# Changes to a minibinder against a Crocosphaera Tyr recombinase domain

The binder covered a mostly helical surface of a Tyr recombinase domain-containing protein from Crocosphaera. On that surface, a nonpolar patch of proline, leucine, methionine and tryptophan lay beside charged side chains and accessible loop backbone, with the target's basic N-terminal segment nearby. All structures and binding effects described here came from computation, not experiment.

Target sequence: MKSNKRGQASIMTREQIKALYNNASPDLRLFLQIFRYTGERPQAVLSLEQNICYHEDGTVKDRLLFKGITRKQAAGKPAKDRVVLVREELKKELDCYDRPNSIYMFASPRNLSKPLTYHGLRYRFEKLLEKCGFQHHNFSLYSYRRTVADKLSRQDLTPKELMDAMGWKSYSSAIPYMEVDREVVDNAIRSLD

Starting binder, 80 residues: MTEAEKIRFYLELFGMLFMGASDFTVEGMARIINLNLRRKGLTYADLMRHEVGRELYEAFVREKLSEEERAELERLLREN

Each mutant was made from the best design so far, called the baseline, and compared with it. All changes were in the binder.

## M19V/L35A

Binder M19, in helix 1, rested against target W168, while binder L35, in helix 2, grazed target S153, Q155 and D156. Predicted binding was improved, and this mutant became the baseline. V19 kept the tryptophan contact, and binder N36 and R39 gained hydrogen bonds to the backbone of target L157 and D156, respectively. Smaller side chains may have let helix 2 settle against that loop, though neither change was tested alone.

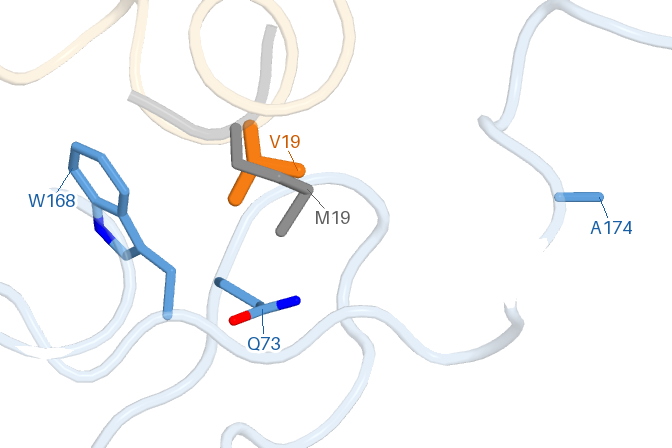
M19V beside target Q73, W168 and A174, with the old side chain gray, the new one orange and target residues blue. Here and below, any dashes link polar atoms that lie close in one sampled model; the text follows the consensus of the predictions, so the two can differ.

## T25E

Binder T25, in the loop after helix 1, lightly touched target R6, I11, R146 and D150. Glutamate was predicted to be very damaging. No reliable binding arrangement emerged, so the cause was uncertain, but a longer, negative side chain may have been unwelcome near target D150.

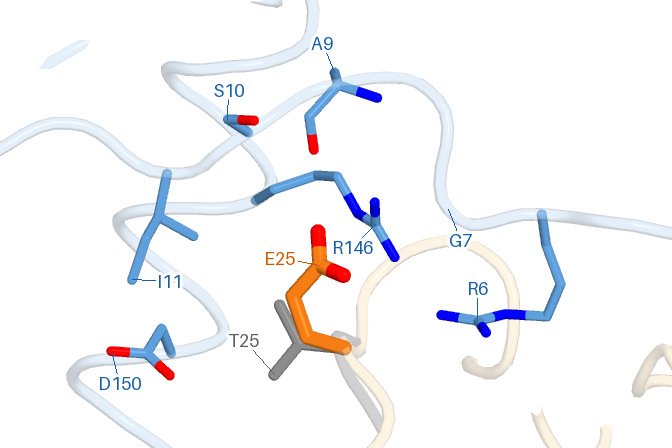
T25E laid onto the earlier design's pose, near target R6, I11, R146 and D150.

## L65Q

The binder's loop residue L65 lay against target R6. With glutamine there, predicted affinity decreased. Q65 made no lasting target contact, and binder R39 stopped packing against target D156. Leucine may have offered useful nonpolar contact with the arginine's hydrocarbon stem in this baseline.

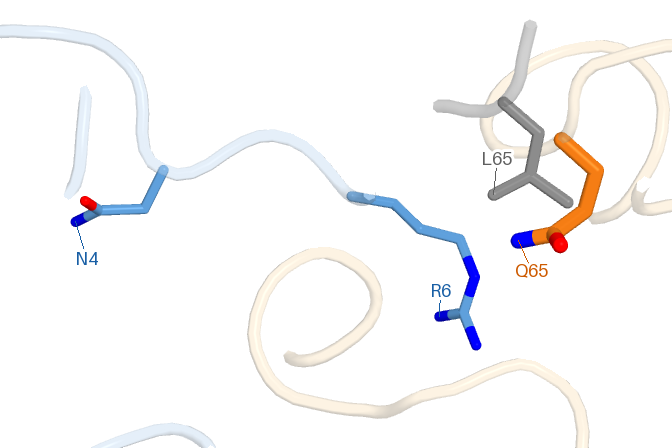
L65Q with target N4 and R6.

## L65F

The same leucine, alongside target R6, was next replaced by phenylalanine. The modelled interface deteriorated sharply. F65 still met target R6, and binder A21 gained contact with that arginine as binder M29 lost it. The contacts did not explain so large a decline.

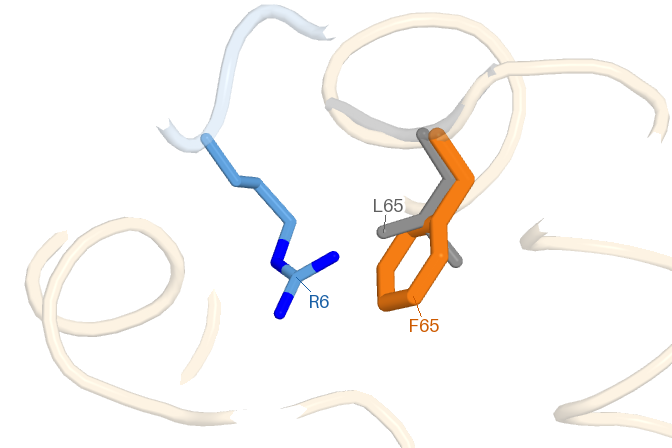
L65F beside target R6, with the old binder laid onto the new pose.

## F24Y/I32L

The binder's loop residue F24 sat against target A149 and W168, and its backbone hydrogen-bonded to target R6 and R146. Binder I32, in helix 2, contacted target S153 and L162. The pair of changes was expected to hurt greatly, and the mutant could not be placed with confidence. An added hydroxyl or a shifted branch might have disturbed a close fit, but their effects could not be separated.

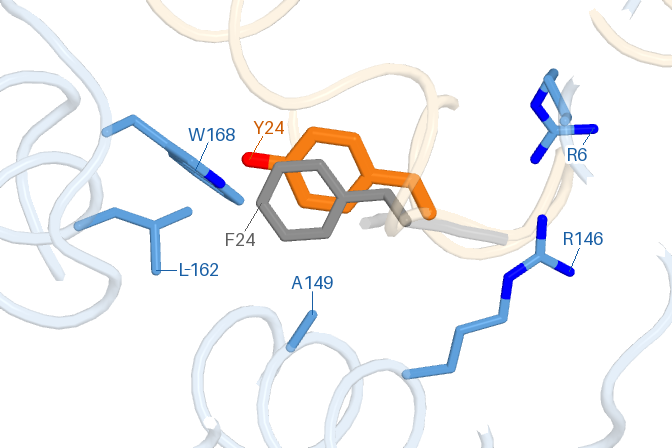
F24Y among target R6, R146, A149, L162 and W168.

## I32R/E69D

Binder I32 leaned on target S153 and L162, while binder E69, in helix 5, formed a salt bridge with target R6. Predicted binding was greatly reduced, leaving no trustworthy complex to inspect. Arginine may have put charge against a nonpolar surface, and the shorter aspartate may have fallen short of the target's R6.

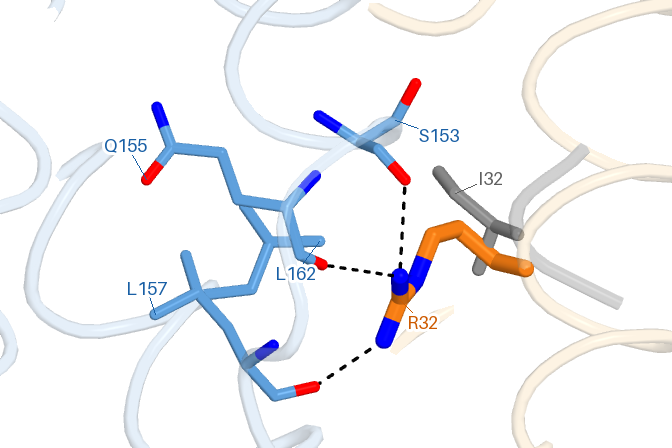
I32R with target S153, Q155, L157 and L162.

## M16Y/E55N

In helix 1, binder M16 nestled among target P159, L162, M163 and W168. Binder E55, in helix 4, lay near the similarly charged target D181. Predicted affinity decreased steeply. Y16 kept target P159 and M163 but exchanged L162 and W168 for K160 and Y171, and N55 had no persistent contact. The rigid ring perhaps fitted the patch poorly, outweighing any relief from charge repulsion, although neither change was isolated.

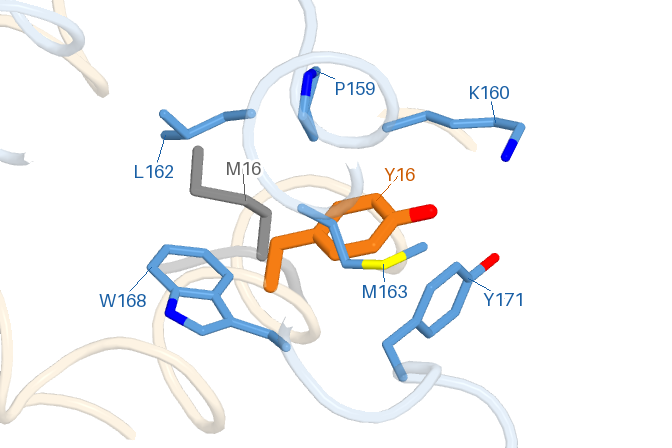
M16Y among target P159, K160, L162, M163, W168 and Y171.

## N36E

Binder N36, in helix 2, hydrogen-bonded to the backbone of target L157 and touched target P159. This single change was predicted to be highly damaging, and the binder's position became uncertain. Asparagine can donate a hydrogen bond to a backbone carbonyl, whereas charged glutamate cannot, which may account for the result.

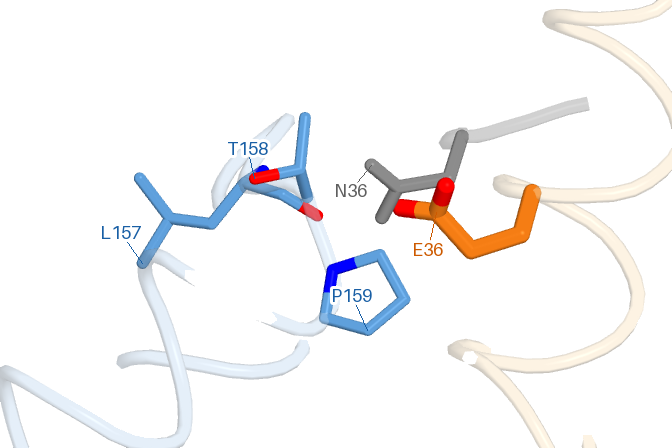
N36E beside target L157, T158 and P159.

## L13F/A21M

Both positions lay in the binder's first helix, where L13 contacted target P159 and the backbone of A21 hydrogen-bonded to target R6. Predicted binding was much reduced. No dependable pose was found. Either larger side chain could have crowded the interface.

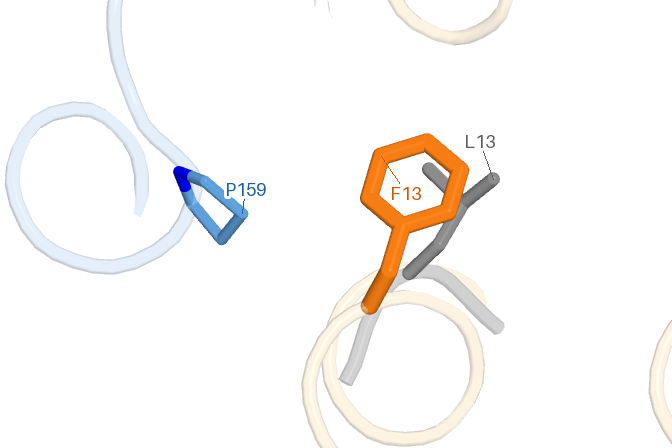
L13F next to target P159.

## L13I/G28H

Binder L13 rested on target P159, and binder G28, in helix 2, just reached target S153. The modelled interface deteriorated markedly. H28 contacted target I11 and hydrogen-bonded to target D150, but I13 only skimmed the proline. Hydrogen bonds from binder F24 to target R146 and from binder N36 to target L157 disappeared. The new contacts seemed to come at the expense of established ones, though either change could have been responsible.

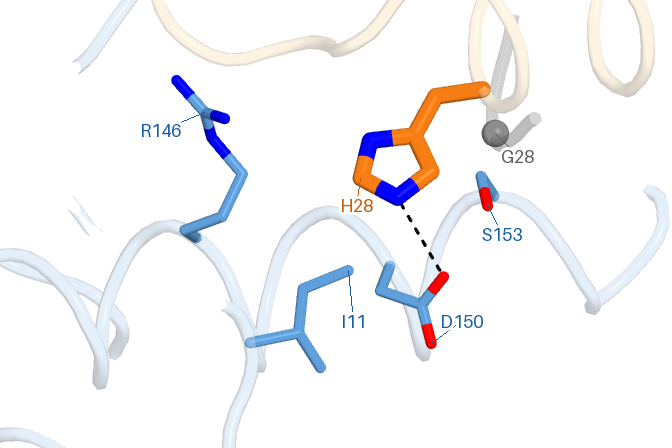
G28H with target I11, R146, D150 and S153.

## I7F/F24Y

Binder I7, in helix 1, touched target A188, while binder F24 lay against target A149 and W168 and made backbone hydrogen bonds to target R6 and R146. These changes were expected to hurt severely, and no convincing complex resulted. Both mutants containing F24Y had now fared badly, casting suspicion on the tyrosine hydroxyl without isolating it.

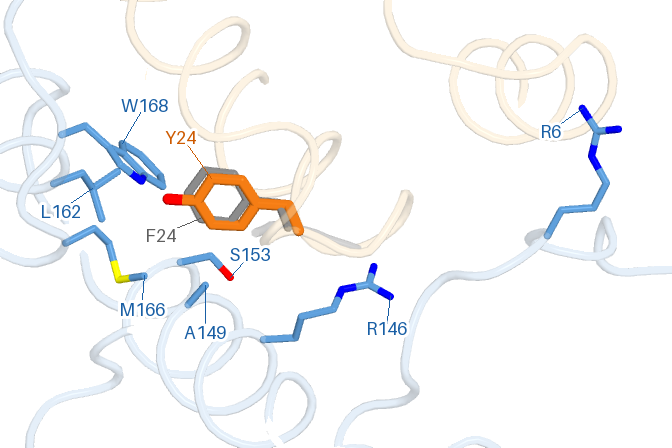
F24Y surrounded by target R6, R146, A149, M166 and W168.

## F18I/V52I

Binder F18, in helix 1, contacted target P176 and Y177, and binder V52, in helix 4, contacted target V184. Predicted binding was essentially unchanged, and the baseline was kept. Neither isoleucine held a steady contact, suggesting that these interactions outside the main site contributed little.

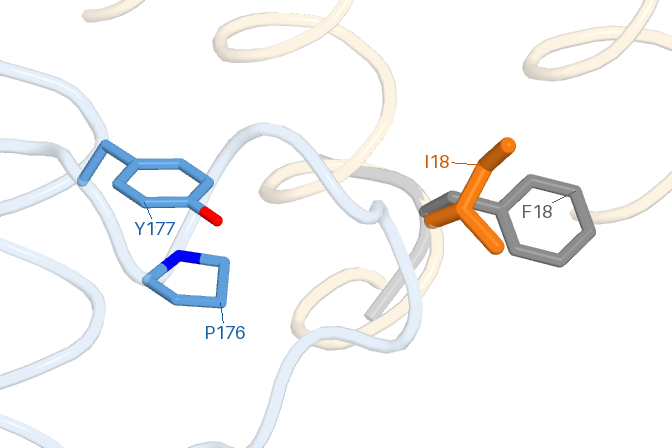
F18I with target P176 and Y177.

## A4E/N36S

Binder A4, in helix 1, brushed target L192, while binder N36 engaged the backbone of target L157 and packed against target P159. Predicted affinity decreased. E4 found no stable partner, and S36 only grazed the proline. Serine was probably too short to keep the hydrogen bond, although A4E may also have contributed.

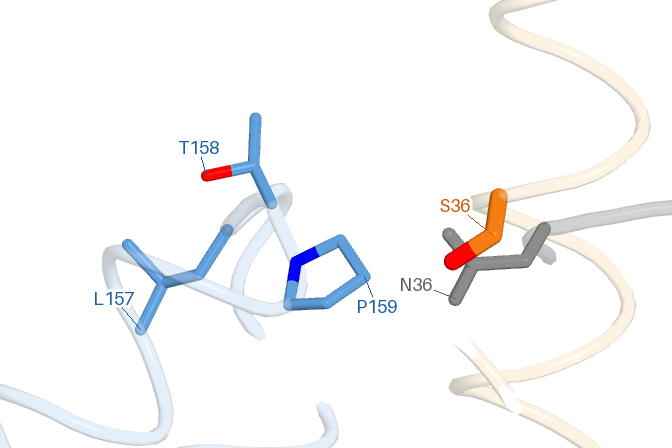
N36S near target L157, T158 and P159.

## M16L

Binder M16 occupied the patch formed by target P159, L162, M163 and W168. Leucine was predicted to be advantageous, and it joined M19V/L35A in the baseline. L16 kept the same partners, while binder F24 gained contact with target L162 and binder M29 lost contact with target R6. Leucine may have filled the same nonpolar space with less flexibility to give up on binding.

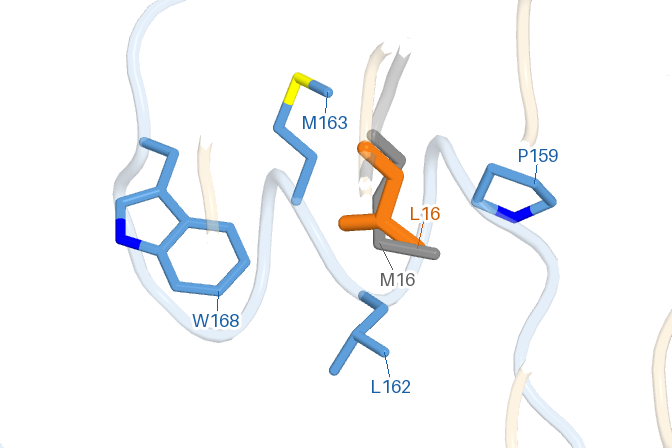
M16L among target P159, L162, M163 and W168.

## R8E/L11Q

In helix 1, binder R8 had no consistent target contact, and binder L11 scarcely reached target V185. The modelled interface improved, and both changes were carried forward. Neither new residue engaged the target steadily, so direct contacts offered no explanation. A more negative binder might have suited the arginine-rich site, or glutamine an exposed position.

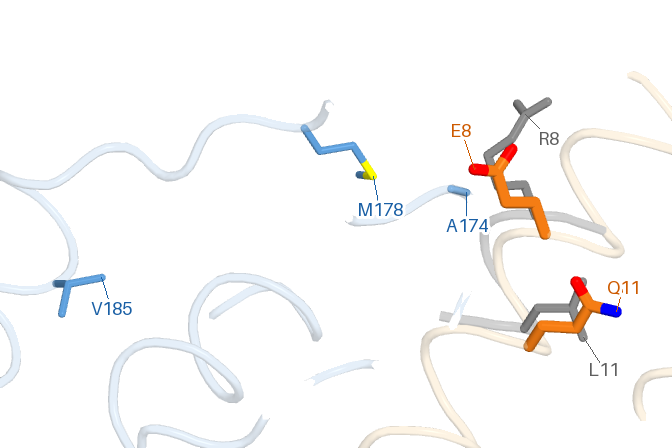
R8E and L11Q with target A174, M178 and V185.

## G20W

Binder G20, in helix 1, made only glancing contact with target W168. Tryptophan was predicted to be strongly damaging. W20 reached target R145 and M166, but binder D23 and F24 both lost target W168, and binder T25 lost a hydrogen bond to target D150. The bulky ring probably disrupted a close approach that glycine had allowed.

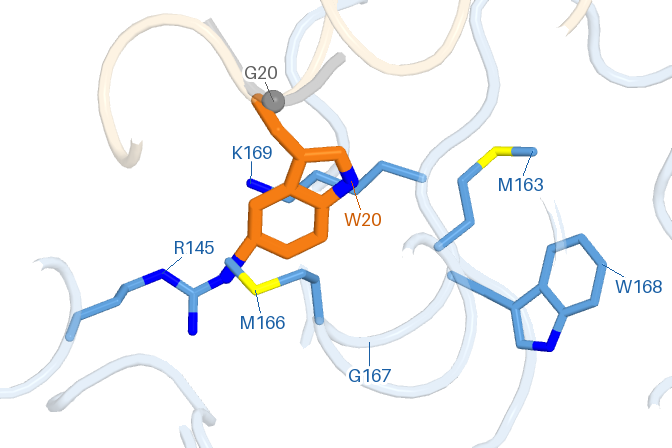
G20W beside target R145, M163, M166 and W168.

## L65Q on the updated baseline

In this baseline, binder L65 only brushed target R6. Glutamine was predicted to be tolerated, with no clear gain, and was not kept. Q65 again lacked a steady contact. The same change had been expected to hurt when leucine packed against the arginine, so its cost apparently depended on how much contact there was to lose.

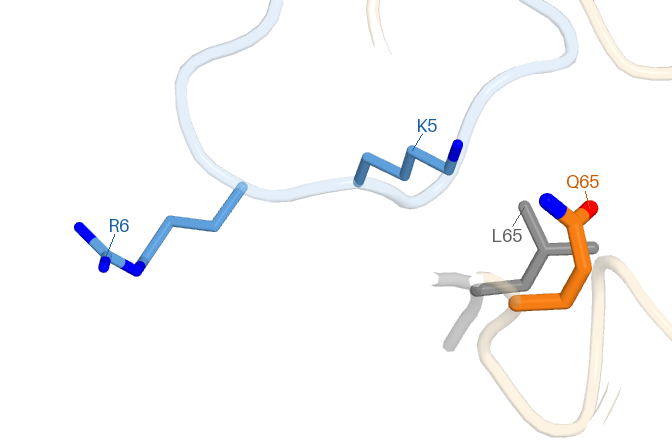
L65Q with target K5 and R6.

## G28I/E69L

Binder G28 lay just within reach of target D150 and S153, and binder E69 formed its salt bridge with target R6. Predicted affinity decreased greatly. The binder shifted, with I28 against target D150 and L69 merely grazing target Q8. The salt bridge was gone, as were the hydrogen bonds from binder F24 to target R146 and from binder T25 to target D150. Added bulk, lost charge pairing or both could have been the cause.

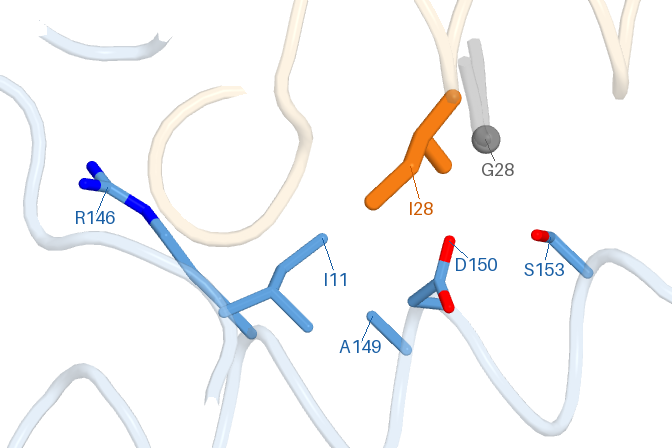
G28I among target I11, R146, A149, D150 and S153.

## R8E/L11Q/M16L/M19V/L35A

The best design overall combined these changes. Its predicted binding was greatly improved over the start, and its interface was modelled with confidence.

Final binder: MTEAEKIEFYQELFGLLFVGASDFTVEGMARIINANLRRKGLTYADLMRHEVGRELYEAFVREKLSEEERAELERLLREN

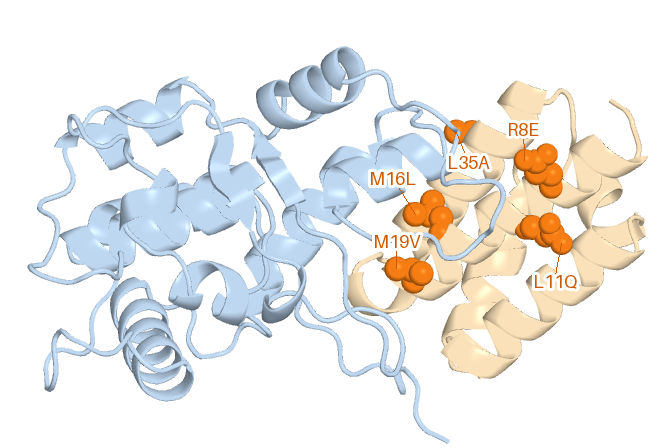
The whole final complex, with the target pale blue, the binder pale orange and side chains that differ from the start as orange spheres.

## What this target wanted from a binder

The predictions favored moderately sized aliphatic side chains along binder helix 1: L13 on target P159, L16 in the patch of target P159, L162, M163 and W168, and V19 beside target W168. Binder F24 and I32 extended this nonpolar contact to target A149 and L162. The small V19 and A35 were favored as a pair, as were the polar E8 and Q11.

Around this core, the favored design placed polar groups of matching charge and reach. Binder D23, R31, R39 and E69 formed salt bridges with target R145, D150, D156 and R6, respectively. Binder T25 hydrogen-bonded to target D150, binder N36 to the backbone of target L157, and the backbone of binder F24 to target R6 and R146. Binder D23, R31 and R39 were never varied, so their importance was inferred from contacts alone.

Single changes argued against glutamate at binder positions 25 and 36, tryptophan at 20 and phenylalanine at 65. Paired changes argued, less certainly, against tyrosine at 16 or 24, bulk at 28, and replacing binder L13, I32 or E69. Overall, the predictions favored keeping the binder's G20 and G28 small and its existing hydrogen bonds intact over adding large side chains that reached new contacts.